Minibinder design against a euryarchaeal HEPN domain-containing protein

The target was a HEPN domain-containing protein from Euryarchaeota.

Target sequence: MFADAISEAYYAMFHAAKSLLALKDIYPKTHTGVVVQFGLQFVNEGLIEELYAKSFAKAQTKREIADYDIYYEPSKEEAESIVEDAERFLVRIKKAIDEMPKSRI

Starting binder sequence: MTLKEIEKIDKKVLKALNKPADGEIDVKEAAEKLKEFIKEAKAMKKELDPDDKEDKKMIKLLDRLIKFAKKIKSNAEEMLDAYEKFEKKQ

Every structure and outcome described here came from computational prediction, and none was measured.

Trial 1 applied L3→K/E7→K/I72→Q to the starting design, the initial incumbent, and the variant was predicted to bind more weakly. Binder L3, in helix 1, had rested against target Y71, while E7 in the same helix and I72 in helix 3 had no stable contacts. The variant could not be placed on the target with confidence, so its contacts were unknown. Putting a charge where leucine had met an aromatic ring was a plausible cause, but the three substitutions could not be separated here.

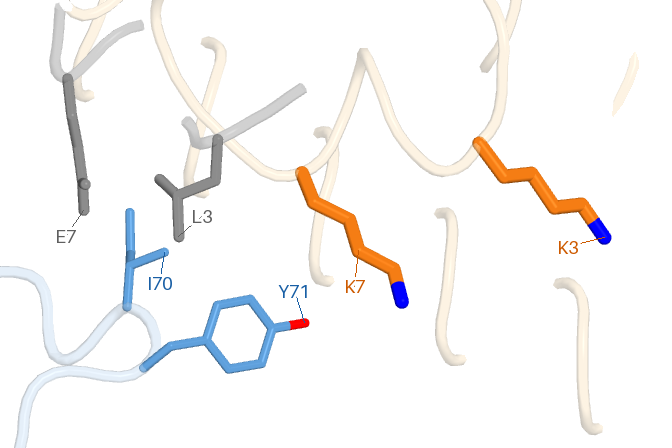
L3→K and E7→K near target I70 and Y71, with the variant overlaid on the earlier pose, old side chains in gray, new ones in orange and target residues in blue. In every panel, a dashed line is a polar contact in that particular model; the description keeps to bonds found in a majority of the models.

Trial 2, N18→I/N75→S/Y83→D, was predicted to bind worse than the incumbent. Binder N18 had lain against target E50 and K54 and hydrogen bonded to the K54 backbone. In helix 3, N75 had hydrogen bonded to target T32 and E64, and Y83 had covered target L40. No reliable pose emerged. Isoleucine has no hydrogen-bonding side chain, serine has less reach than asparagine, and aspartate is a poor partner for leucine, so any of the three could have contributed.

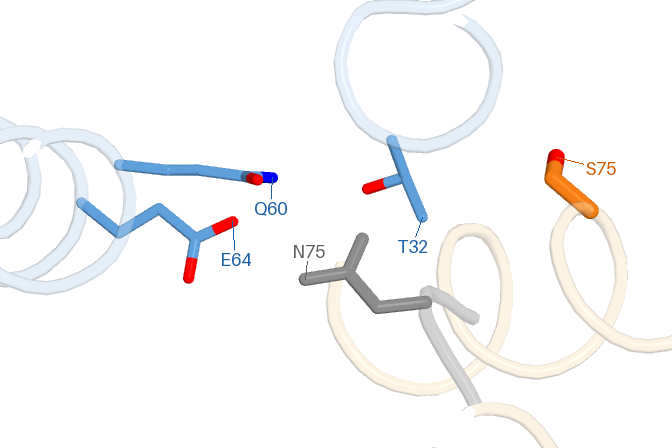
N75→S near target T32, Q60 and E64, with the variant overlaid on the earlier pose.

In trial 3, R64→Y gave a variant that was predicted to bind more weakly. Binder R64, in helix 3, had formed a salt bridge with target D69 and a hydrogen bond to the backbone of target Y68. Tyrosine cannot supply that positive charge, which may have mattered in this background, although the new pose was too uncertain to interpret.

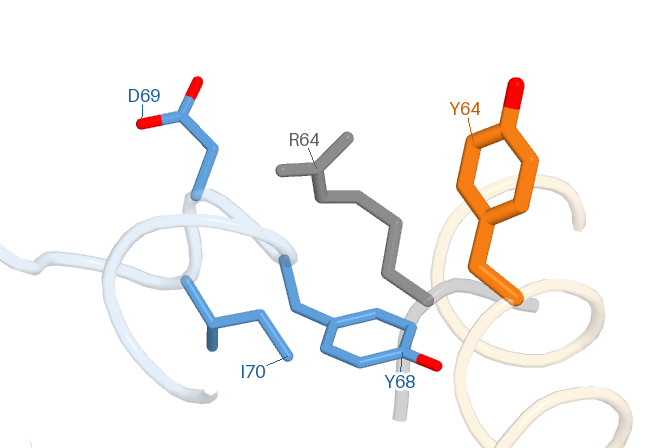
R64→Y near target Y68, D69 and I70, with the variant overlaid on the earlier pose.

Trial 4 tested L3→Q alone, and the predicted binding was worse. The leucine that had met target Y71 became a polar amide, and the binder no longer had a dependable placement. This suggested that the starting pose drew on a hydrophobic contact at that position.

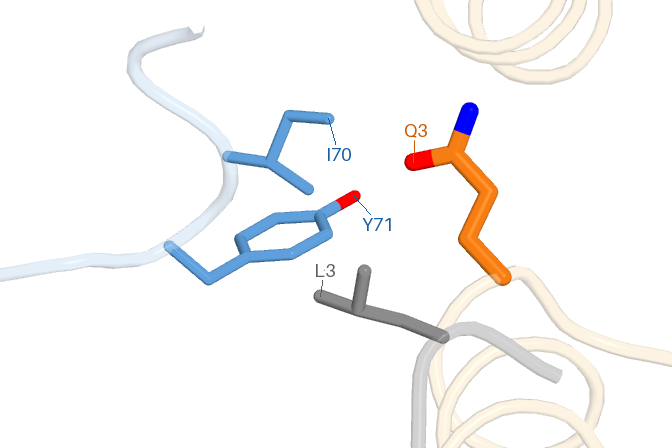
L3→Q near target I70 and Y71, with the variant overlaid on the earlier pose.

L3→K, on its own in trial 5, was also predicted to bind more weakly. Again no trustworthy pose was found. Neither a neutral polar side chain nor a charged one had stood in for leucine against target Y71. The lysine alone was therefore enough to produce a setback like that of trial 1, which left the effects of E7→K and I72→Q open.

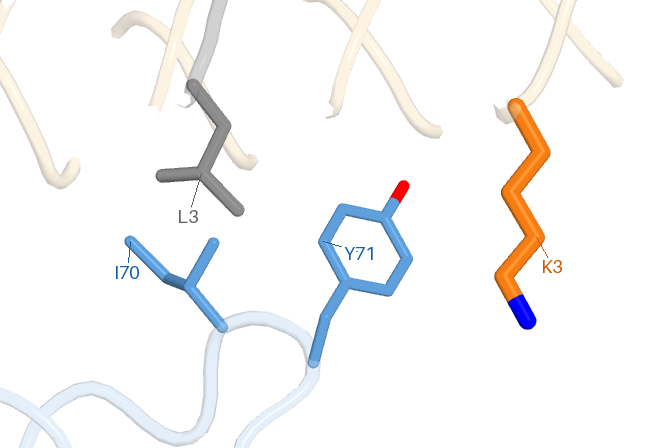
L3→K near target I70 and Y71, with the variant overlaid on the earlier pose.

Trial 6 combined P20→F/M58→L/R64→Y and was predicted to bind far more tightly. The binder shifted on the target. In helix 1, P20 had rested on target L40, whereas F20 only grazed target T61. Position 58, in helix 3, had no stable contact as either methionine or leucine. Binder Y64 gave up the salt bridge to target D69, kept the hydrogen bond to the Y68 backbone and lay against that residue. Binder D10 and L14 also closed around target Y68, with D10 hydrogen bonding to it and no longer sitting near the like charge of target E64. Binder L17 left target V35 and V36.

Because R64→Y alone had fared worse, the gain evidently required at least one of the other two substitutions. They may have acted through the binder's own shape or packing, since neither made much contact. All three were carried forward in the new incumbent.

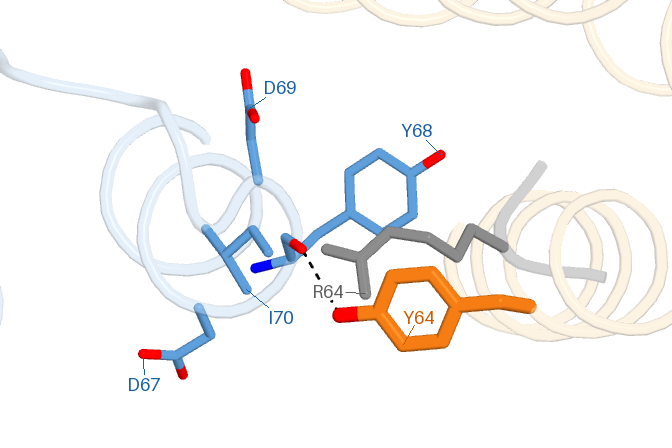
R64→Y with target D67, Y68, D69 and I70.

With L61→D in trial 7, the variant was predicted to bind about as well as the incumbent, and it was not kept. This helix 3 residue had touched target Y71 in the starting design, but in the shifted pose neither leucine nor aspartate had a lasting contact. That probably explained why so sharp a change in chemistry was tolerated.

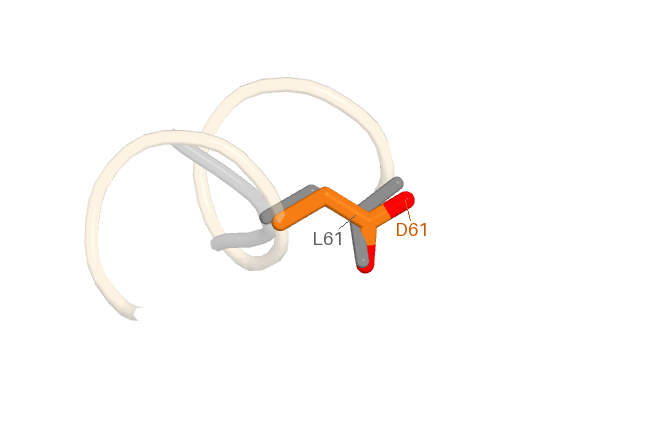
L61→D, with no target residue close enough to be drawn.

Trial 8 introduced L65→F, which was predicted to bind far worse. Binder L65, in helix 3, had only brushed target Y68, and F65 made no stable contact. Binder F68 gained a contact with target I65, but D10 and L14 both lost their hold on target Y68, including the D10 hydrogen bond. The larger ring may have disturbed the way helices 1 and 3 came together around that tyrosine.

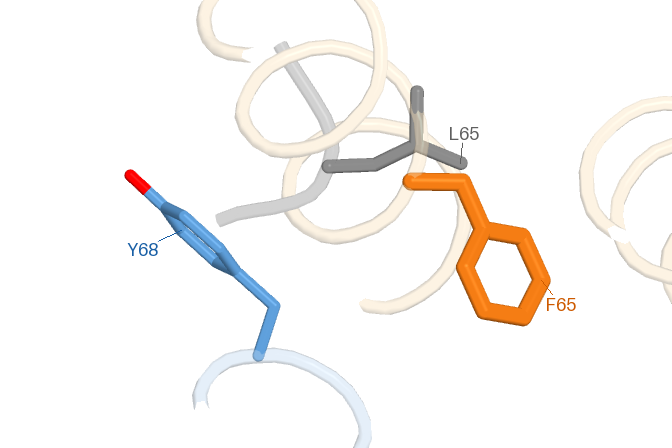
L65→F with target Y68.

The trial 9 variant, K71→I/I72→L/Y83→L, was predicted to bind much more weakly. In helix 3, binder K71 had formed a salt bridge with target E64, I72 had leaned on the same glutamate, and Y83 had spanned target V36 and L40. The variant had no credible pose. Removing the positive charge beside E64 and shrinking the cover over V36 and L40 were both possible causes, and neither was isolated.

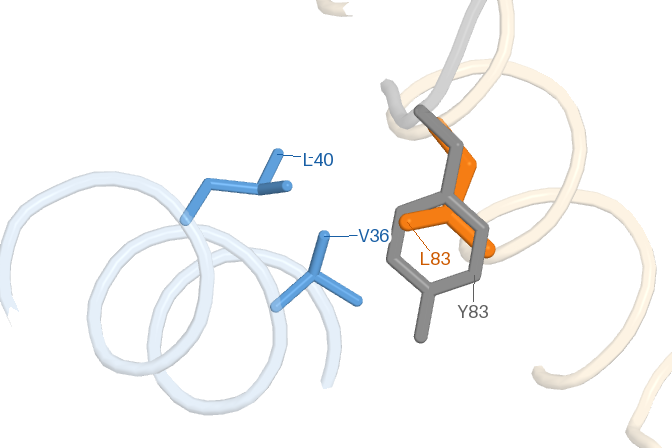
Y83→L with target V36 and L40.

Trial 10 made F68→M/E78→R/F86→M, all in helix 3, and the result was predicted to bind far worse. Binder F68 had contacted target E64 and Y68, while M68 touched Y68 and D69. Binder E78 had hydrogen bonded to target T30 and the G33 backbone, and R78 kept only the contact with T32. Binder M86 stayed on target L40 but exchanged E45 for G39 and N44. New contacts elsewhere, including binder E7 and D10 against target Y71, came with the loss of the D10 and L14 contacts to target Y68. Arginine cannot accept hydrogen bonds as a carboxylate does, which may have accounted for part of the decline.

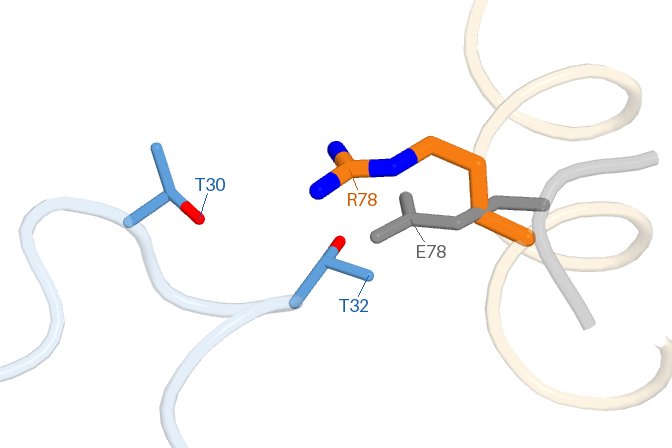
E78→R near target T30 and T32, with the old binder overlaid on the new pose.

D22→E, in trial 11, left the predicted binding essentially unchanged. Binder D22, in helix 1, had formed a salt bridge with target K58, and the longer glutamate reached both K58 and K62. The added pairing brought no clear benefit, and the incumbent stood.

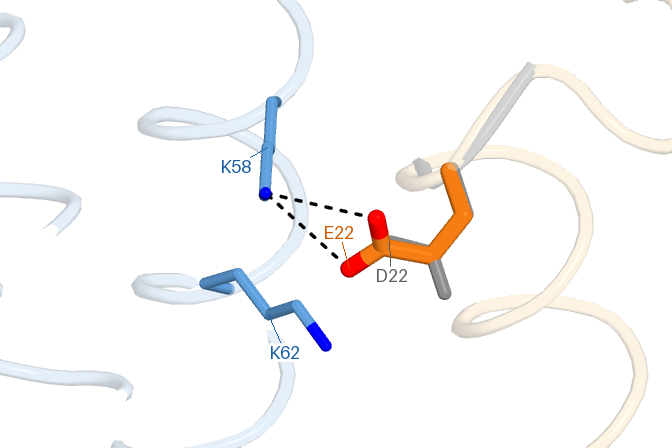
D22→E with target K58 and K62.

Trial 12 tried D22→N, and this variant too was predicted to bind about as tightly as the incumbent. The neutral amide lost the salt bridge and made only glancing contact with target K58 and K62. Together with trial 11, this suggested that charge pairing here contributed little, perhaps because water competes well for flexible lysines. D22 was retained.

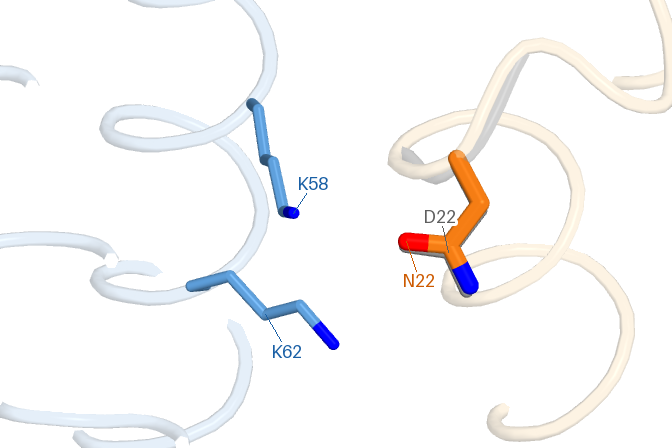
D22→N with target K58 and K62.

In trial 13, F68→W/E78→Q/M79→L was predicted to bind much more weakly. The pose moved. Binder W68 still met target Y68 but no longer E64, and Q78 stayed against target T32 without the hydrogen bonds to T30 and G33. Binder M79 had sat on target T32 and V36, whereas L79 only skimmed V35, V36 and A57. Binder F20 and F86 picked up contacts, but D10 lost its packing against target Y68, A21 left K58 and Y83 left V36. As in trial 10, replacing E78 coincided with the loss of its hydrogen bonds, but both trials also replaced F68, so the cause remained unassigned.

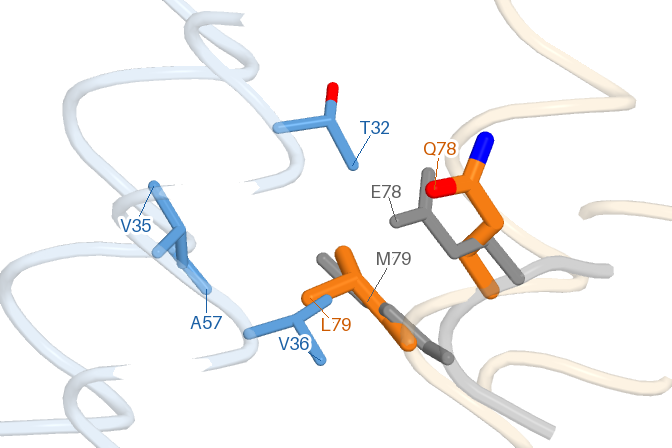
M79→L and E78→Q near target T32, V35, V36 and A57, with the old binder overlaid on the new pose.

Trial 14 changed F86→Y, and the variant was predicted to bind more tightly. Binder F86, near the end of helix 3, had lain against target L40 and E45. Tyrosine preserved those contacts, added N44 and hydrogen bonded to E45. The hydroxyl appeared to suit a spot where a hydrophobic surface borders polar residues. This design became the incumbent.

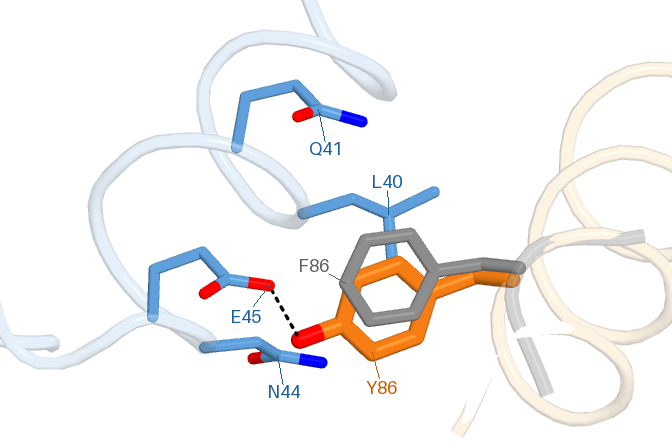
F86→Y with target L40, Q41, N44 and E45.

For trial 15 the substitutions were F68→H/K71→Q/I72→Y, and the predicted binding was worse. Binder H68 kept contact with target Y68 but lost E64, and Q71 lost the salt bridge to E64 without finding another partner. Binder Y72 stayed against E64 and added a hydrogen bond to its backbone. Binder D10 and L14 stopped packing against target Y68, with L14 moving to D69, while E7 and E78 gained contacts with target Y71 and T30, respectively. The additions apparently did not offset the losses around target E64 and Y68.

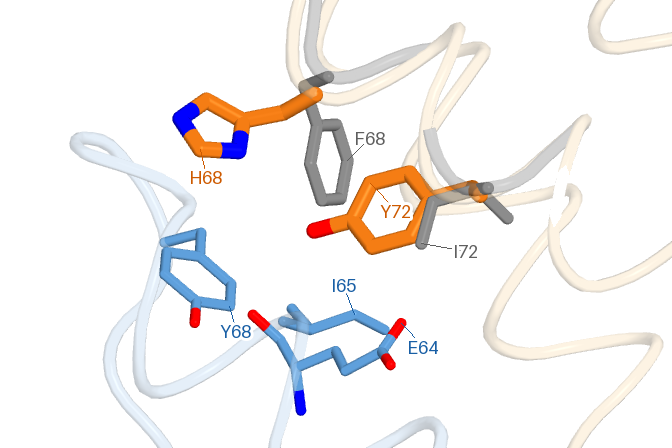
I72→Y and F68→H with target E64, I65 and Y68.

Y86→H, in trial 16, was predicted to bind more weakly than the incumbent. Histidine still touched target L40 but lost N44, E45 and the hydrogen bond. With phenylalanine and histidine both behind tyrosine, the position seemed to favor a ring with a donor far enough out to reach E45.

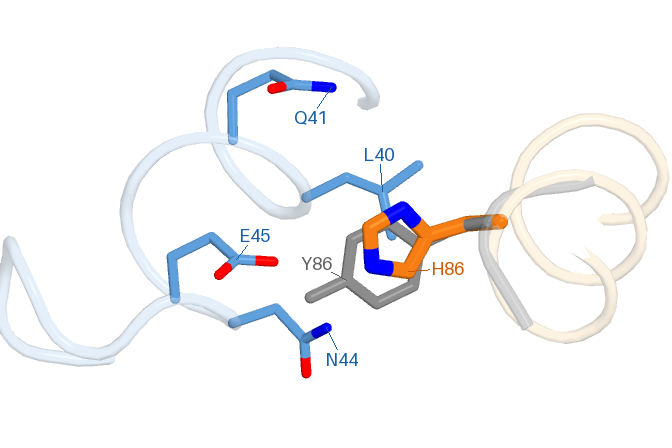
Y86→H with target L40, Q41, N44 and E45.

Trial 17 made I72→Q by itself, and the variant was predicted to bind better. Binder I72 had offered target E64 only nonpolar contact, whereas glutamine kept that contact and added a hydrogen bond. Binder D22 also gained a salt bridge to target K62, and F68 gained contact with target I65. An amide was plausibly a better neighbor for the acidic side chain. The same substitution had appeared in trial 1, but in an earlier background and alongside the unfavorable L3→K. This time it was kept.

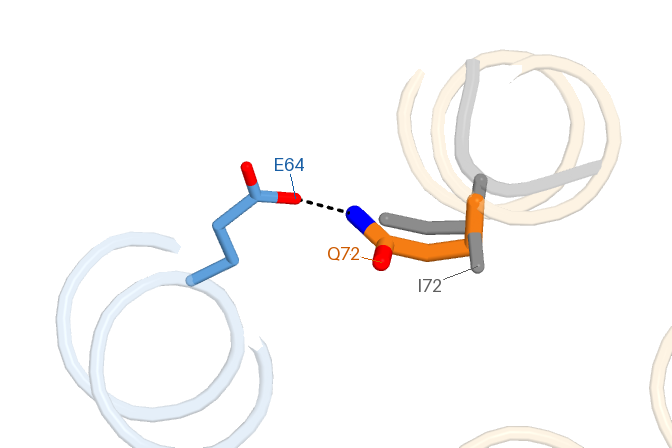
I72→Q with target E64.

The trial 17 design was the best overall, carrying P20→F/M58→L/R64→Y/I72→Q/F86→Y. It was predicted to bind far more tightly than the starting design, and its interface was modelled with confidence.

Final binder sequence: MTLKEIEKIDKKVLKALNKFADGEIDVKEAAEKLKEFIKEAKAMKKELDPDDKEDKKLIKLLDYLIKFAKKQKSNAEEMLDAYEKYEKKQ

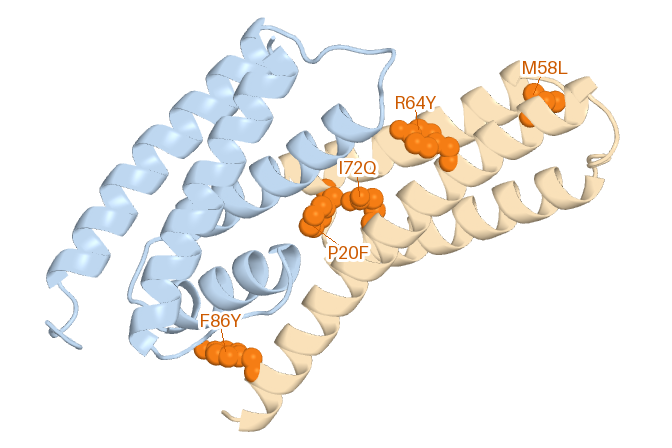
The final complex, with the target in pale blue, the binder in pale orange and side chains that differ from the start as orange spheres.

The predictions favored a binder that enclosed target Y68, using a hydrogen-bonding aspartate at binder position 10, a leucine at 14 and aromatic rings at 64 and 68, with L14, L17 and F68 also covering target I65. They favored a positive charge and amides around target E64, supplied by binder K71, Q72 and N75. Further along helix 3, the best design offered a carboxylate at 78 to target T30 and the G33 backbone, nonpolar surface at 79, 82 and 83 to V36 and L40, and a tyrosine at 86 that reached E45. Of these choices, Q72 and Y86 were supported by single-substitution gains, while the rest were inferred from contacts or combined substitutions.

The predictions disfavored phenylalanine at binder position 65, histidine at 86 and, in the starting pose, glutamine or lysine at 3. Combinations that replaced binder F68, K71 or E78 all fared worse, and weaker variants with a usable pose consistently lost some of their hold on target Y68 or, at position 86, on E45. Binder positions 22 and 61 tolerated the substitutions tried and offered no predicted gain.